# Nanobody substitutions against an Actinomycetota hydrolase-like protein

The target is a KANL3/Tex30 alpha/beta hydrolase-like domain-containing protein from Actinomycetota.

Target sequence: MATVRASAADLAARLEVDTDRILVGGRSMGGRMCSMAVADGLRVGGLVLVSYPLHPPGRPERLRTEHFRELDVPCLFVTGRRDAFATPAELEREVAAIPGPVTVQIIDGDHSLRRHDDEVADLVVRWLASAFEVVGA

Starting nanobody sequence: EVQLVESGGGLVQAGGSLRLSCAASGSSISNNFMRWYRQAPGKQRELVASITSDGDTYYVDSVKGRFTISRDNAENTLYLQMNSLKPEDTAVYYCWDNGAFSNFGTYWGQGTQVTVSS

This is the structural model for those sequences.
């Protein structure tokens, strides 16, 4: 099983893009670790966070978002509507502090997002097409 | 698809005020997650303010207390009220829209220049 980093590097090579346009990310805790690495200086083109665990279930005050203000890259969040680790409203409030462009997609699932692999992949592809269409003034 | 057009920029003396508008067309911006960004010459584009779908707001420290983000759903327009302007607020200001759930594109306006003279 390739790490998210190894998969992103392989994809960038096949797409003939600069290395700092590689996506990193992951699901749940794996995604959180990637976001912390980016906040700590890992240079990437974007961050994909599936089922980000904002807090432990039942503990909404135990937020895991202190590094969000350091995320100065495009970010995609894909989260289940019934995710016990993050409600849609909580997620929007917490990502408001992220300096980079943020896209939030809520889909019909829980924390595991079982049987949603194709849907998540489609969202990532569509996000790439839109998030990197920024035209300077 | 959403089209965003900023206006209200211009030249203003330090201490003055401006209100930027971002008129949206092609879709409603009601309950959208939206933001203002700015880009000064030679610098990277930086976040200024956010407004969530339920109306919560966020401001970066350098503008907190001076700038107010708001939207008018009837006019389909996002606003940035900028008070107590400083020369370091000089930049091109951009409107940004997360878009609706079923529309996976994010959208940028073309920008409006704000110049604050001392």
């Amino acid at each position: 099983m390739a790490t998210v980093r190894a998969s992103a590097a392989d994809l960038a090579a096949r797409l003939e893009v600069d290395t700092d346009r590689i996506l990193v990310g992951g699901r749940s805790m794996g995604g959180r670790m990637c976001s912390m690495a980016v906040a700590d200086g890992l240079r990437v083109g974007g961050l994909v966070l599936v089922s980000y665990p904002l807090h432990p279930p039942g503990r909404p005050e135990r937020l895991r978002t202190e590094h969000f203000r350091e995320l100065d890259v495009p970010c995609l969040f894909v989260t289940g509507r019934r995710d016990a680790f993050a409600t849609p409203a909580e997620l929007e409030r917490e990502v408001a502090a992220i300096p980079g462009p943020v896209t939030v997609q809520i889909i019909d699932g829980d924390h595991s997002l079982r049987r949603h692999d194709d849907e998540v992949a489609d969202l990532v592809v569509r996000w790439l097409a839109s998030a990197f269409e920024v035209v300077g003034a | 698809e959403v089209q965003l057009v900023e206006s209200g920029g211009g030249l203003v003396q330090a201490g003055g005020s401006l209100r930027l508008s971002c008129a949206a067309s092609g879709s409603s911006i009601s309950n959208n997650f939206m933001r203002w960004y700015r880009q000064a010459p030679g610098k990277q584009r930086e976040l200024v303010a956010s407004i969530t779908s339920d109306g919560d707001t966020y401001y970066v420290d350098s503008v907190k207390g001076r700038f107010t983000i708001s939207r008018d759903n009837a006019e389909n327009t996002l606003y940035l009220q900028m008070n107590s302007l400083k020369p370091e607020d000089t930049a091109v200001y951009y409107c940004w829209d997360n878009g609706a759930f079923s529309n996976f594109g994010t959208y940028w306006g073309q920008g409006t220049q704000v110049t604050v003279s001392s």

All structures and outcomes are computed rather than measured, with each effect drawn from a comparison of predicted interfaces.

## CDR3 beside the target's strand and helix

Isoleucine in place of Ala100, in the binder's CDR3, is predicted to be advantageous and is carried forward. Neither side chain makes a stable contact with the target, and packing is lost between binder Phe101 and target Ile106 and between binder Thr106 and target Thr103. The contacts do not explain the gain.

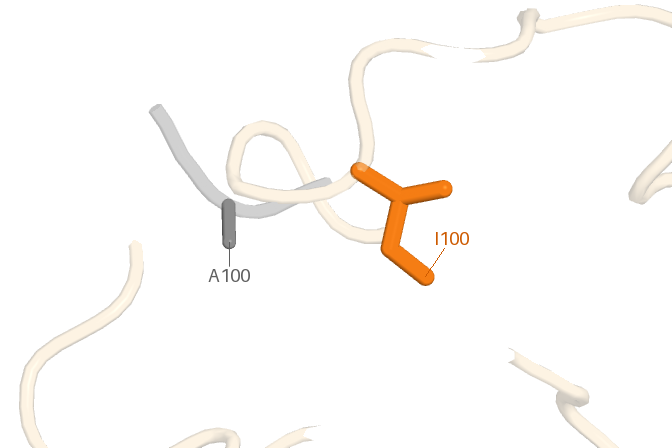
Isoleucine (orange) in place of Ala100 (gray), with no target residue (blue in other close-ups) near enough to draw. In every panel, a dashed line is a polar contact in that particular model; the description keeps to bonds found in a majority of the models.

With tyrosine in place of Gly105 in CDR3, the nanobody is predicted to bind more weakly, so glycine stays. The ring rests on target Ser130, which glycine only grazes, and binder Phe101 regains target Ile106. However, binder Trp96 leaves target Val102, and binder Asn98 loses its hydrogen bond to the backbone of target Val104. These losses along the target's strand may outweigh the added packing.

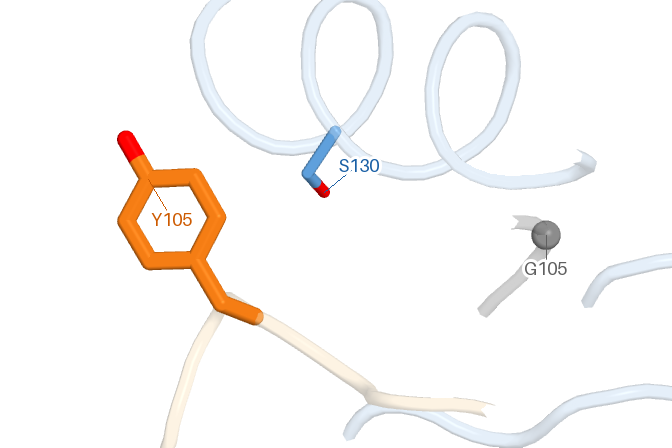
Tyrosine in place of Gly105 beside target Ser130, with the old binder laid onto the new pose.

Leucine in place of Phe101 and serine in place of Gly105 are together predicted to be tolerated, but bring no gain and are not kept. Leucine only brushes target Gln105, where phenylalanine packs, and serine is as marginal to target Ser130 as glycine. The phenylalanine contact seems dispensable in this pose.

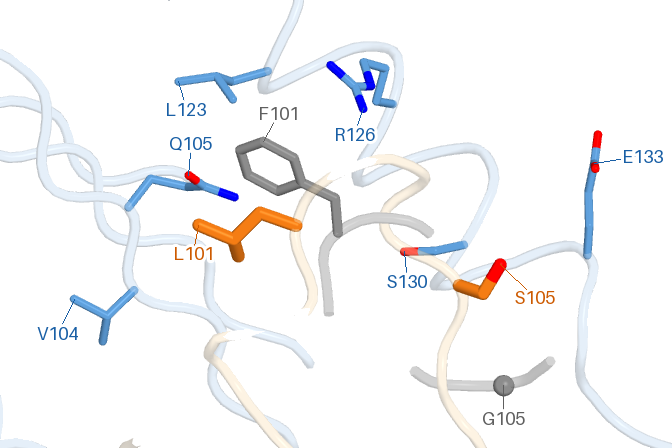
Leucine in place of Phe101 and serine in place of Gly105, with target Val104, Gln105, Arg126 and Ser130.

## CDR2 and the strand-facing side of CDR3

A design with phenylalanine in place of Tyr58 in CDR2 and methionine in place of Asn98 in CDR3 is predicted to bind much more weakly and is dropped. Binder Tyr58 hydrogen-bonds to target Arg69 and lies against target Ala96 and Ala97, whereas phenylalanine holds no lasting contact. Methionine trades asparagine's packing and hydrogen bond at target Val104 for packing on target Val102. The pose shifts, separating binder Ser50 from target Ala96 and binder Trp96 from target Val102. Either substitution could be responsible.

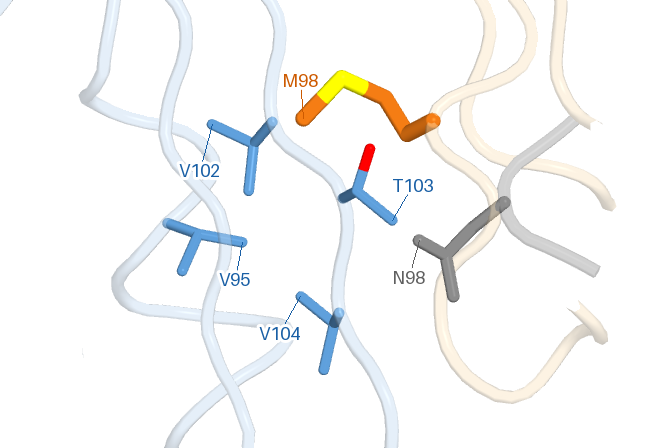
Methionine in place of Asn98, with target Val95, Val102, Thr103 and Val104.

Tryptophan in place of Ser102, with phenylalanine in place of Asn103, is predicted to be damaging, and neither is kept. The original CDR3 pair hardly reaches the target. Tryptophan spreads over target Thr103, Gln105, Leu123 and Arg126, the new phenylalanine skims that arginine, and binder Phe101 gains target Ser130. These added contacts leave the decline unexplained.

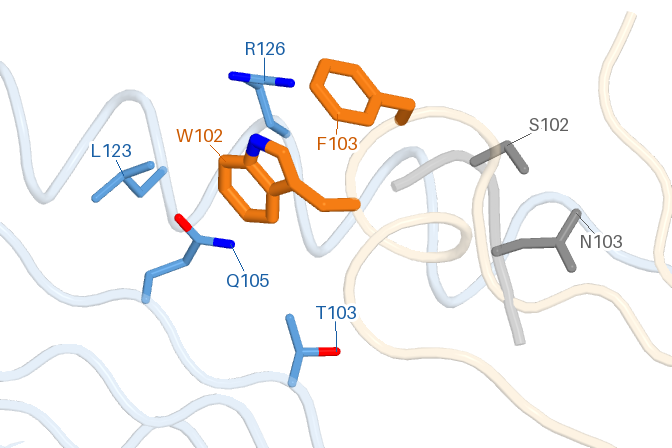
Tryptophan in place of Ser102 and phenylalanine in place of Asn103, with target Thr103, Gln105, Leu123 and Arg126 and the old binder laid onto the new pose.

With histidine in place of Asn98 and tyrosine in place of Phe101, the nanobody is predicted to bind more tightly and becomes the best design so far. Histidine preserves the packing on target Val104 and the hydrogen bond to its backbone, while adding target Thr103. Binder residue 101 moves from target Gln105 to pack on target Pro88 and hydrogen-bond to target Glu92, a pairing suited to a ring bearing a hydroxyl. Binder Ile100 now reaches target Glu92 and Val104. The gain cannot be assigned to either substitution alone.

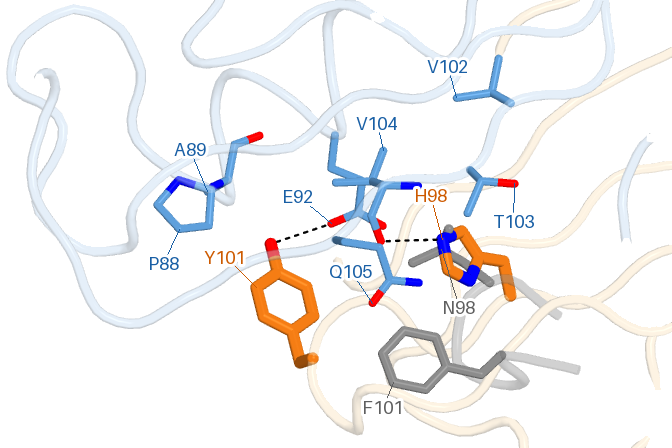
Histidine in place of Asn98 and tyrosine in place of Phe101, with target Pro88, Glu92, Thr103 and Val104.

## The later stretch of CDR3

Serine in place of Asn103 together with proline in place of Phe104 is predicted to be severely damaging, and the pair is discarded. Both original residues lightly touch target Gln105, and neither replacement has a steady partner. The larger losses lie elsewhere: binder Trp96 leaves target Val102, and binder Ile100 leaves target Glu92 and Val104. This pattern suggests a change in loop shape.

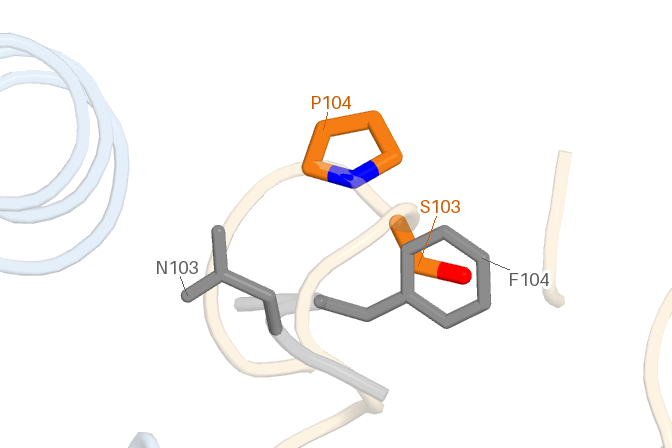
Serine in place of Asn103 and proline in place of Phe104, with the old binder laid onto the new pose and no target residue near enough to draw.

Proline in place of Phe104 alone is also predicted to be severely damaging and is not adopted. The faint contact with target Gln105 survives, but binder Ile100 again loses target Glu92 and Val104, and binder Tyr101 loses target Pro88. Proline restricts the backbone and lacks an amide hydrogen, so it may displace nearby loop residues even from a position with little contact of its own.

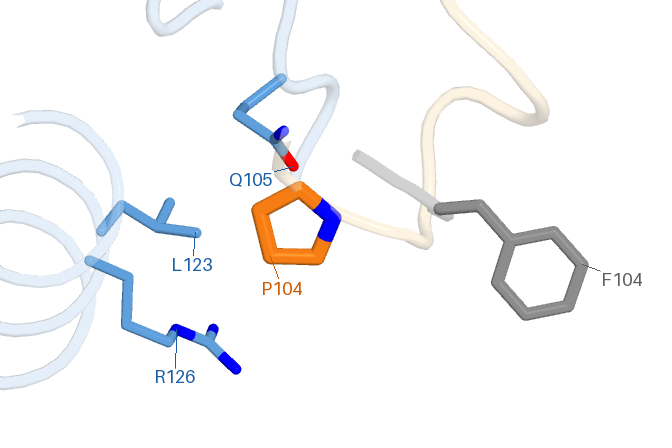
Proline in place of Phe104, with target Gln105, Leu123 and Arg126 and the old binder laid onto the new pose.

The design with leucine in place of the binder's Thr106 is predicted to bind far more weakly, so threonine stays. Threonine sits at the edge of contact with target Val102, Thr103 and Ser130. The variant cannot be placed reliably on the target, so no new contacts are available to explain the loss.

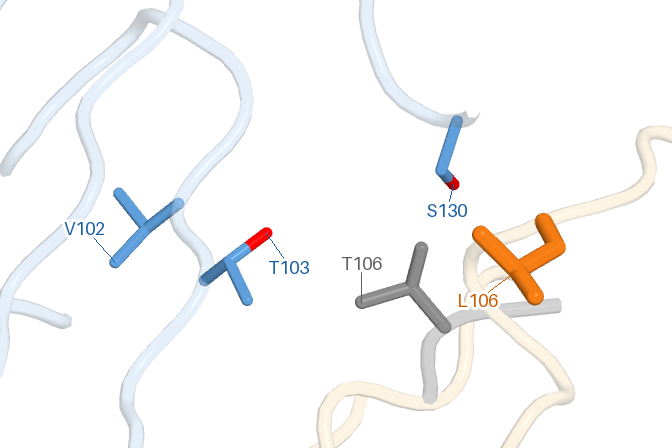
Leucine in place of Thr106, laid onto the earlier design's pose, with target Val102, Thr103 and Ser130.

## CDR2 and CDR3 across the helices and strand

Aspartate in place of Ser50 in CDR2, combined with leucine in place of Ile100, is predicted to be highly damaging and is rejected. Binder Ser50 sits against target Ala96 and hydrogen-bonds to its backbone, while binder Ile100 packs against target Glu92, Val104 and Ile106. No dependable pose emerges for the variant. A negative charge near a backbone carbonyl could be unfavorable, as could leucine's different branching, but the effects are not separated.

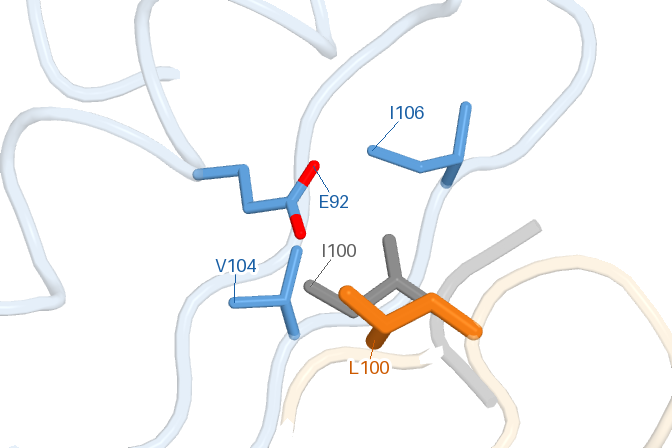
Leucine in place of Ile100, laid onto the earlier design's pose, with target Glu92, Val104 and Ile106.

A design with serine in place of Asn103, proline in place of Phe104 and tyrosine in place of Gly105 is predicted to bind more weakly than the best design so far, which stands. This previously loose stretch engages the target: the serine backbone bonds to target Gln105, proline meets target Arg126, and tyrosine meets target Ser130. Binder Tyr101 leaves target Pro88 for target Val104 and Ile106, forming a backbone bond with the latter. As in the other proline designs, binder Ile100 loses target Glu92 and Val104. The penalty is milder than with serine and proline alone, suggesting that tyrosine partly compensates here.

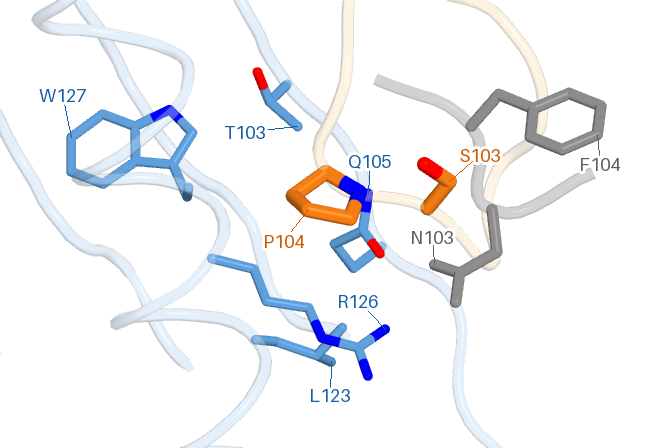
Proline in place of Phe104 and serine in place of Asn103, with target Gln105, Leu123, Arg126 and Trp127 and the old binder laid onto the new pose.

Glycine in place of Ser50, methionine in place of Tyr58 and phenylalanine in place of Ile100 are jointly predicted to be very damaging, and none is retained. The original CDR2 residues cover target Ala96 and Ala97, and the isoleucine spans target Glu92, Val104 and Ile106. The variant's placement is uncertain, so lost CDR2 packing and crowding by the new ring remain conjectures.

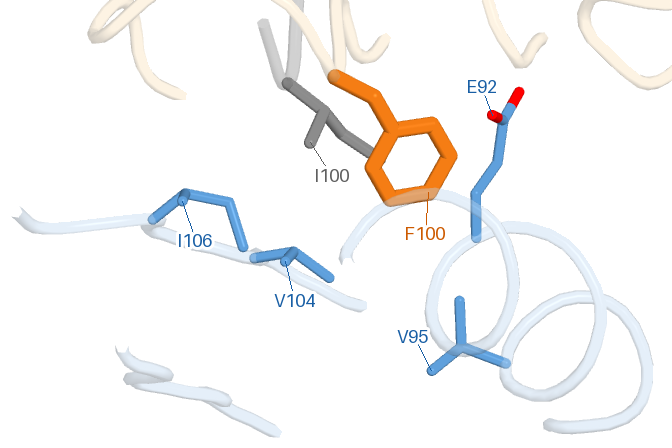
Phenylalanine in place of Ile100, with target Glu92, Val95, Val104 and Ile106.

With serine in place of Asn103, tyrosine in place of Gly105 and isoleucine in place of Thr106, the nanobody is predicted to bind more tightly, and all three are carried forward. Serine replaces a glancing contact at target Gln105 with a hydrogen bond to target Arg126. Isoleucine packs on target Thr103, which threonine only brushes, while tyrosine, like glycine, has no stable partner. Backbone hydrogen bonds form from binder Ile100 to target Ile106 and from binder Phe104 to target Gln105. Binder Tyr101 gains target Ile106 but gives up its bond to target Glu92. Closer pairing with the target strand may explain the benefit, though no single substitution can be credited.

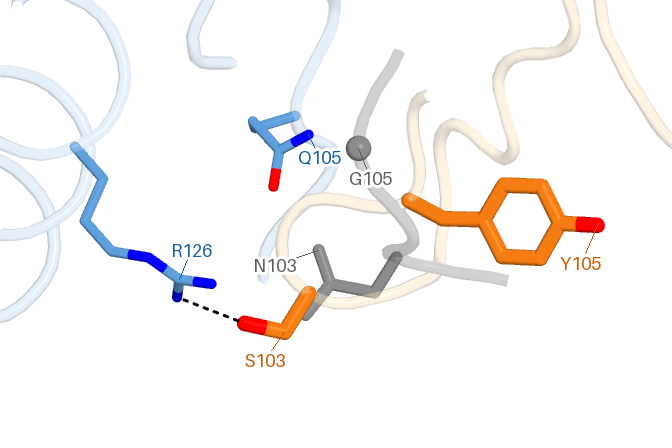
Serine in place of Asn103 and tyrosine in place of Gly105, with target Gln105 and Arg126.

Phenylalanine in place of Tyr58, now alone, is predicted to be tolerated, with no clear change, and tyrosine stays. The ring still covers target Ala96 and Ala97 and also meets target Arg69, while binder Phe104 adds packing on target Gln105. The hydroxyl appears unnecessary here. This points toward methionine at binder position 98 as the source of the earlier paired loss, although CDR3 has changed since.

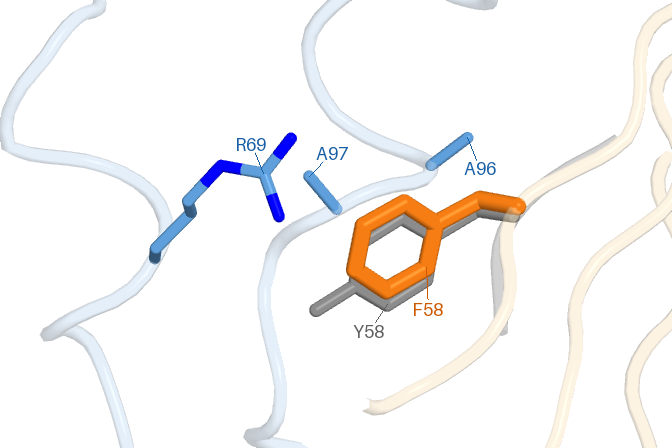
Phenylalanine in place of Tyr58, with target Arg69, Ala96 and Ala97.

The combination of aspartate in place of Trp96, aspartate in place of Ser103 and tyrosine in place of Phe104 is predicted to be strongly damaging and is set aside. Beforehand, binder Trp96 covers target Val102, binder Ser103 bonds to target Arg126, and binder Phe104 lies on target Arg126, Trp127 and Ser130. The variant has no trustworthy pose. Exchanging a large ring for a charge beside a nonpolar valine is a plausible cause, but it is not tested alone.

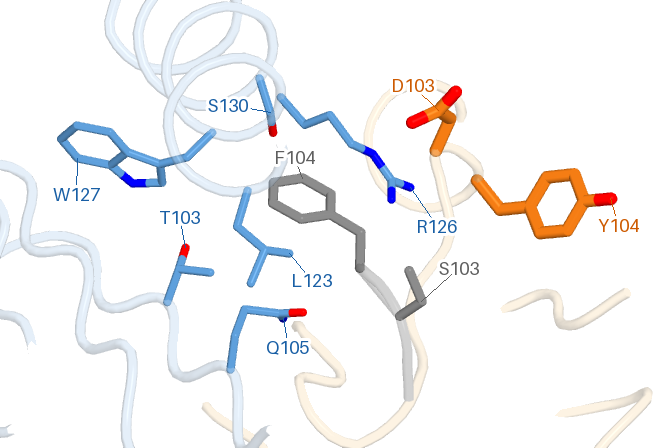
Tyrosine in place of Phe104 and aspartate in place of Ser103, laid onto the earlier design's pose, with target Gln105, Arg126, Trp127 and Ser130.

## CDR1 and the end of the target helix

Histidine in place of Asn32 and leucine in place of Phe33 in CDR1, with leucine in place of Phe104 in CDR3, are predicted to be tolerated without benefit and are not kept. Binder residue 32 grazes target Glu92 either way. Binder Leu33 only skims target Glu92 and Val95, whereas phenylalanine packs on both and on target Ala96. Binder Leu104 keeps the backbone bond to target Gln105 and the packing on target Arg126, but not on target Trp127 or Ser130. The hydrogen bonds of binder Ile100 and Ser103 also disappear. New bonds from framework Tyr37 to the backbone of target Pro99 and Gly100, and packing of binder Tyr105 on target Ser130, may offset these losses.

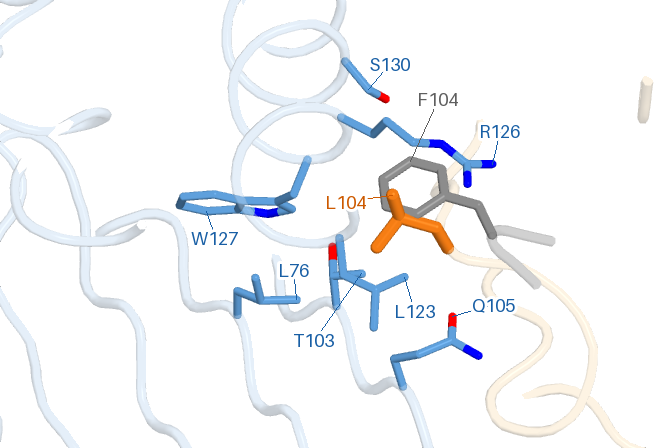
Leucine in place of Phe104, with target Gln105, Leu123, Arg126, Trp127 and Ser130.

With valine in place of Arg35 in CDR1, the nanobody is predicted to bind far more weakly, and arginine is retained. Arginine hydrogen-bonds to the backbone of target Val95, Ala96, Ile98 and Gly100, where a helix ends and turns into a loop. Exposed carbonyls at a helix end suit a long, positively charged donor. Valine is short and nonpolar, which probably explains why the variant finds no convincing pose.

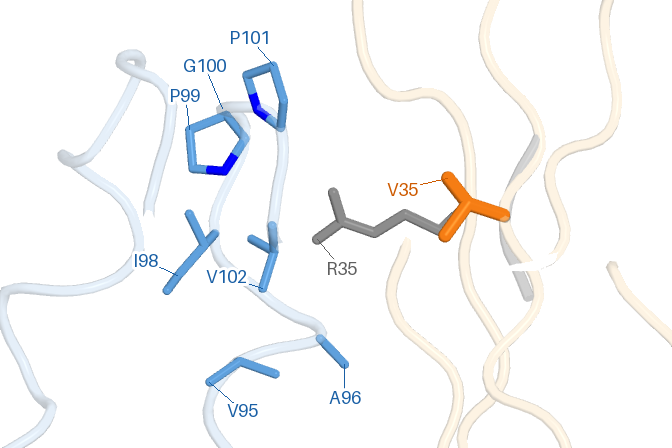
Valine in place of Arg35, laid onto the earlier design's pose, with target Val95, Ala96, Ile98 and Gly100.

## The whole interface

The best design overall carries His98, Ile100, Tyr101, Ser103, Tyr105 and Ile106, all in CDR3, and is predicted to bind much more tightly than the starting nanobody, with a confidently modelled interface.

Final sequence: EVQLVESGGGLVQAGGSLRLSCAASGSSISNNFMRWYRQAPGKQRELVASITSDGDTYYVDSVKGRFTISRDNAENTLYLQMNSLKPEDTAVYYCWDHGIYSSFYIYWGQGTQVTVSS

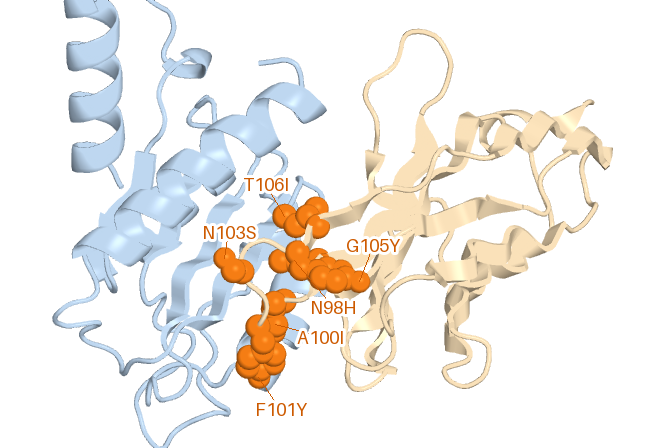
The final complex, with the target pale blue, the binder pale orange and the side chains that differ from the start as orange spheres.

At the target helix that carries Glu92 to Ala97, the predictions favor arginine at binder position 35 to bond with the exposed backbone. Nearby, the best design keeps a small polar Ser50 and an aromatic ring at binder position 58, where tyrosine or phenylalanine serves. Binder Ser53 bonds to target Glu92 and binder Asp56 forms a salt bridge with target Arg93, though neither is varied.

Along the target strand from Val102 to Ile106, the favored binder offers a large nonpolar Trp96, a hydrogen-bonding side chain such as histidine at 98, isoleucine at 100 and tyrosine at 101. Its position 106 appears to suit beta-branched threonine or isoleucine. Toward target Arg126, it presents serine at 103 and phenylalanine at 104, with leucine at 104 tolerated in combination. Several of these preferences rest on grouped substitutions, and the effect of tyrosine at binder position 105 depends on its neighbors.

The predictions most clearly disfavor valine at binder position 35, proline at 104 and leucine at 106. Grouped substitutions also caution against aspartate at 50 or 96, methionine at 98 and paired bulky rings at 102 and 103. Overall, they favor preserving hydrogen bonds to the target backbone and the fit of CDR3 along the strand over simply adding contact surface.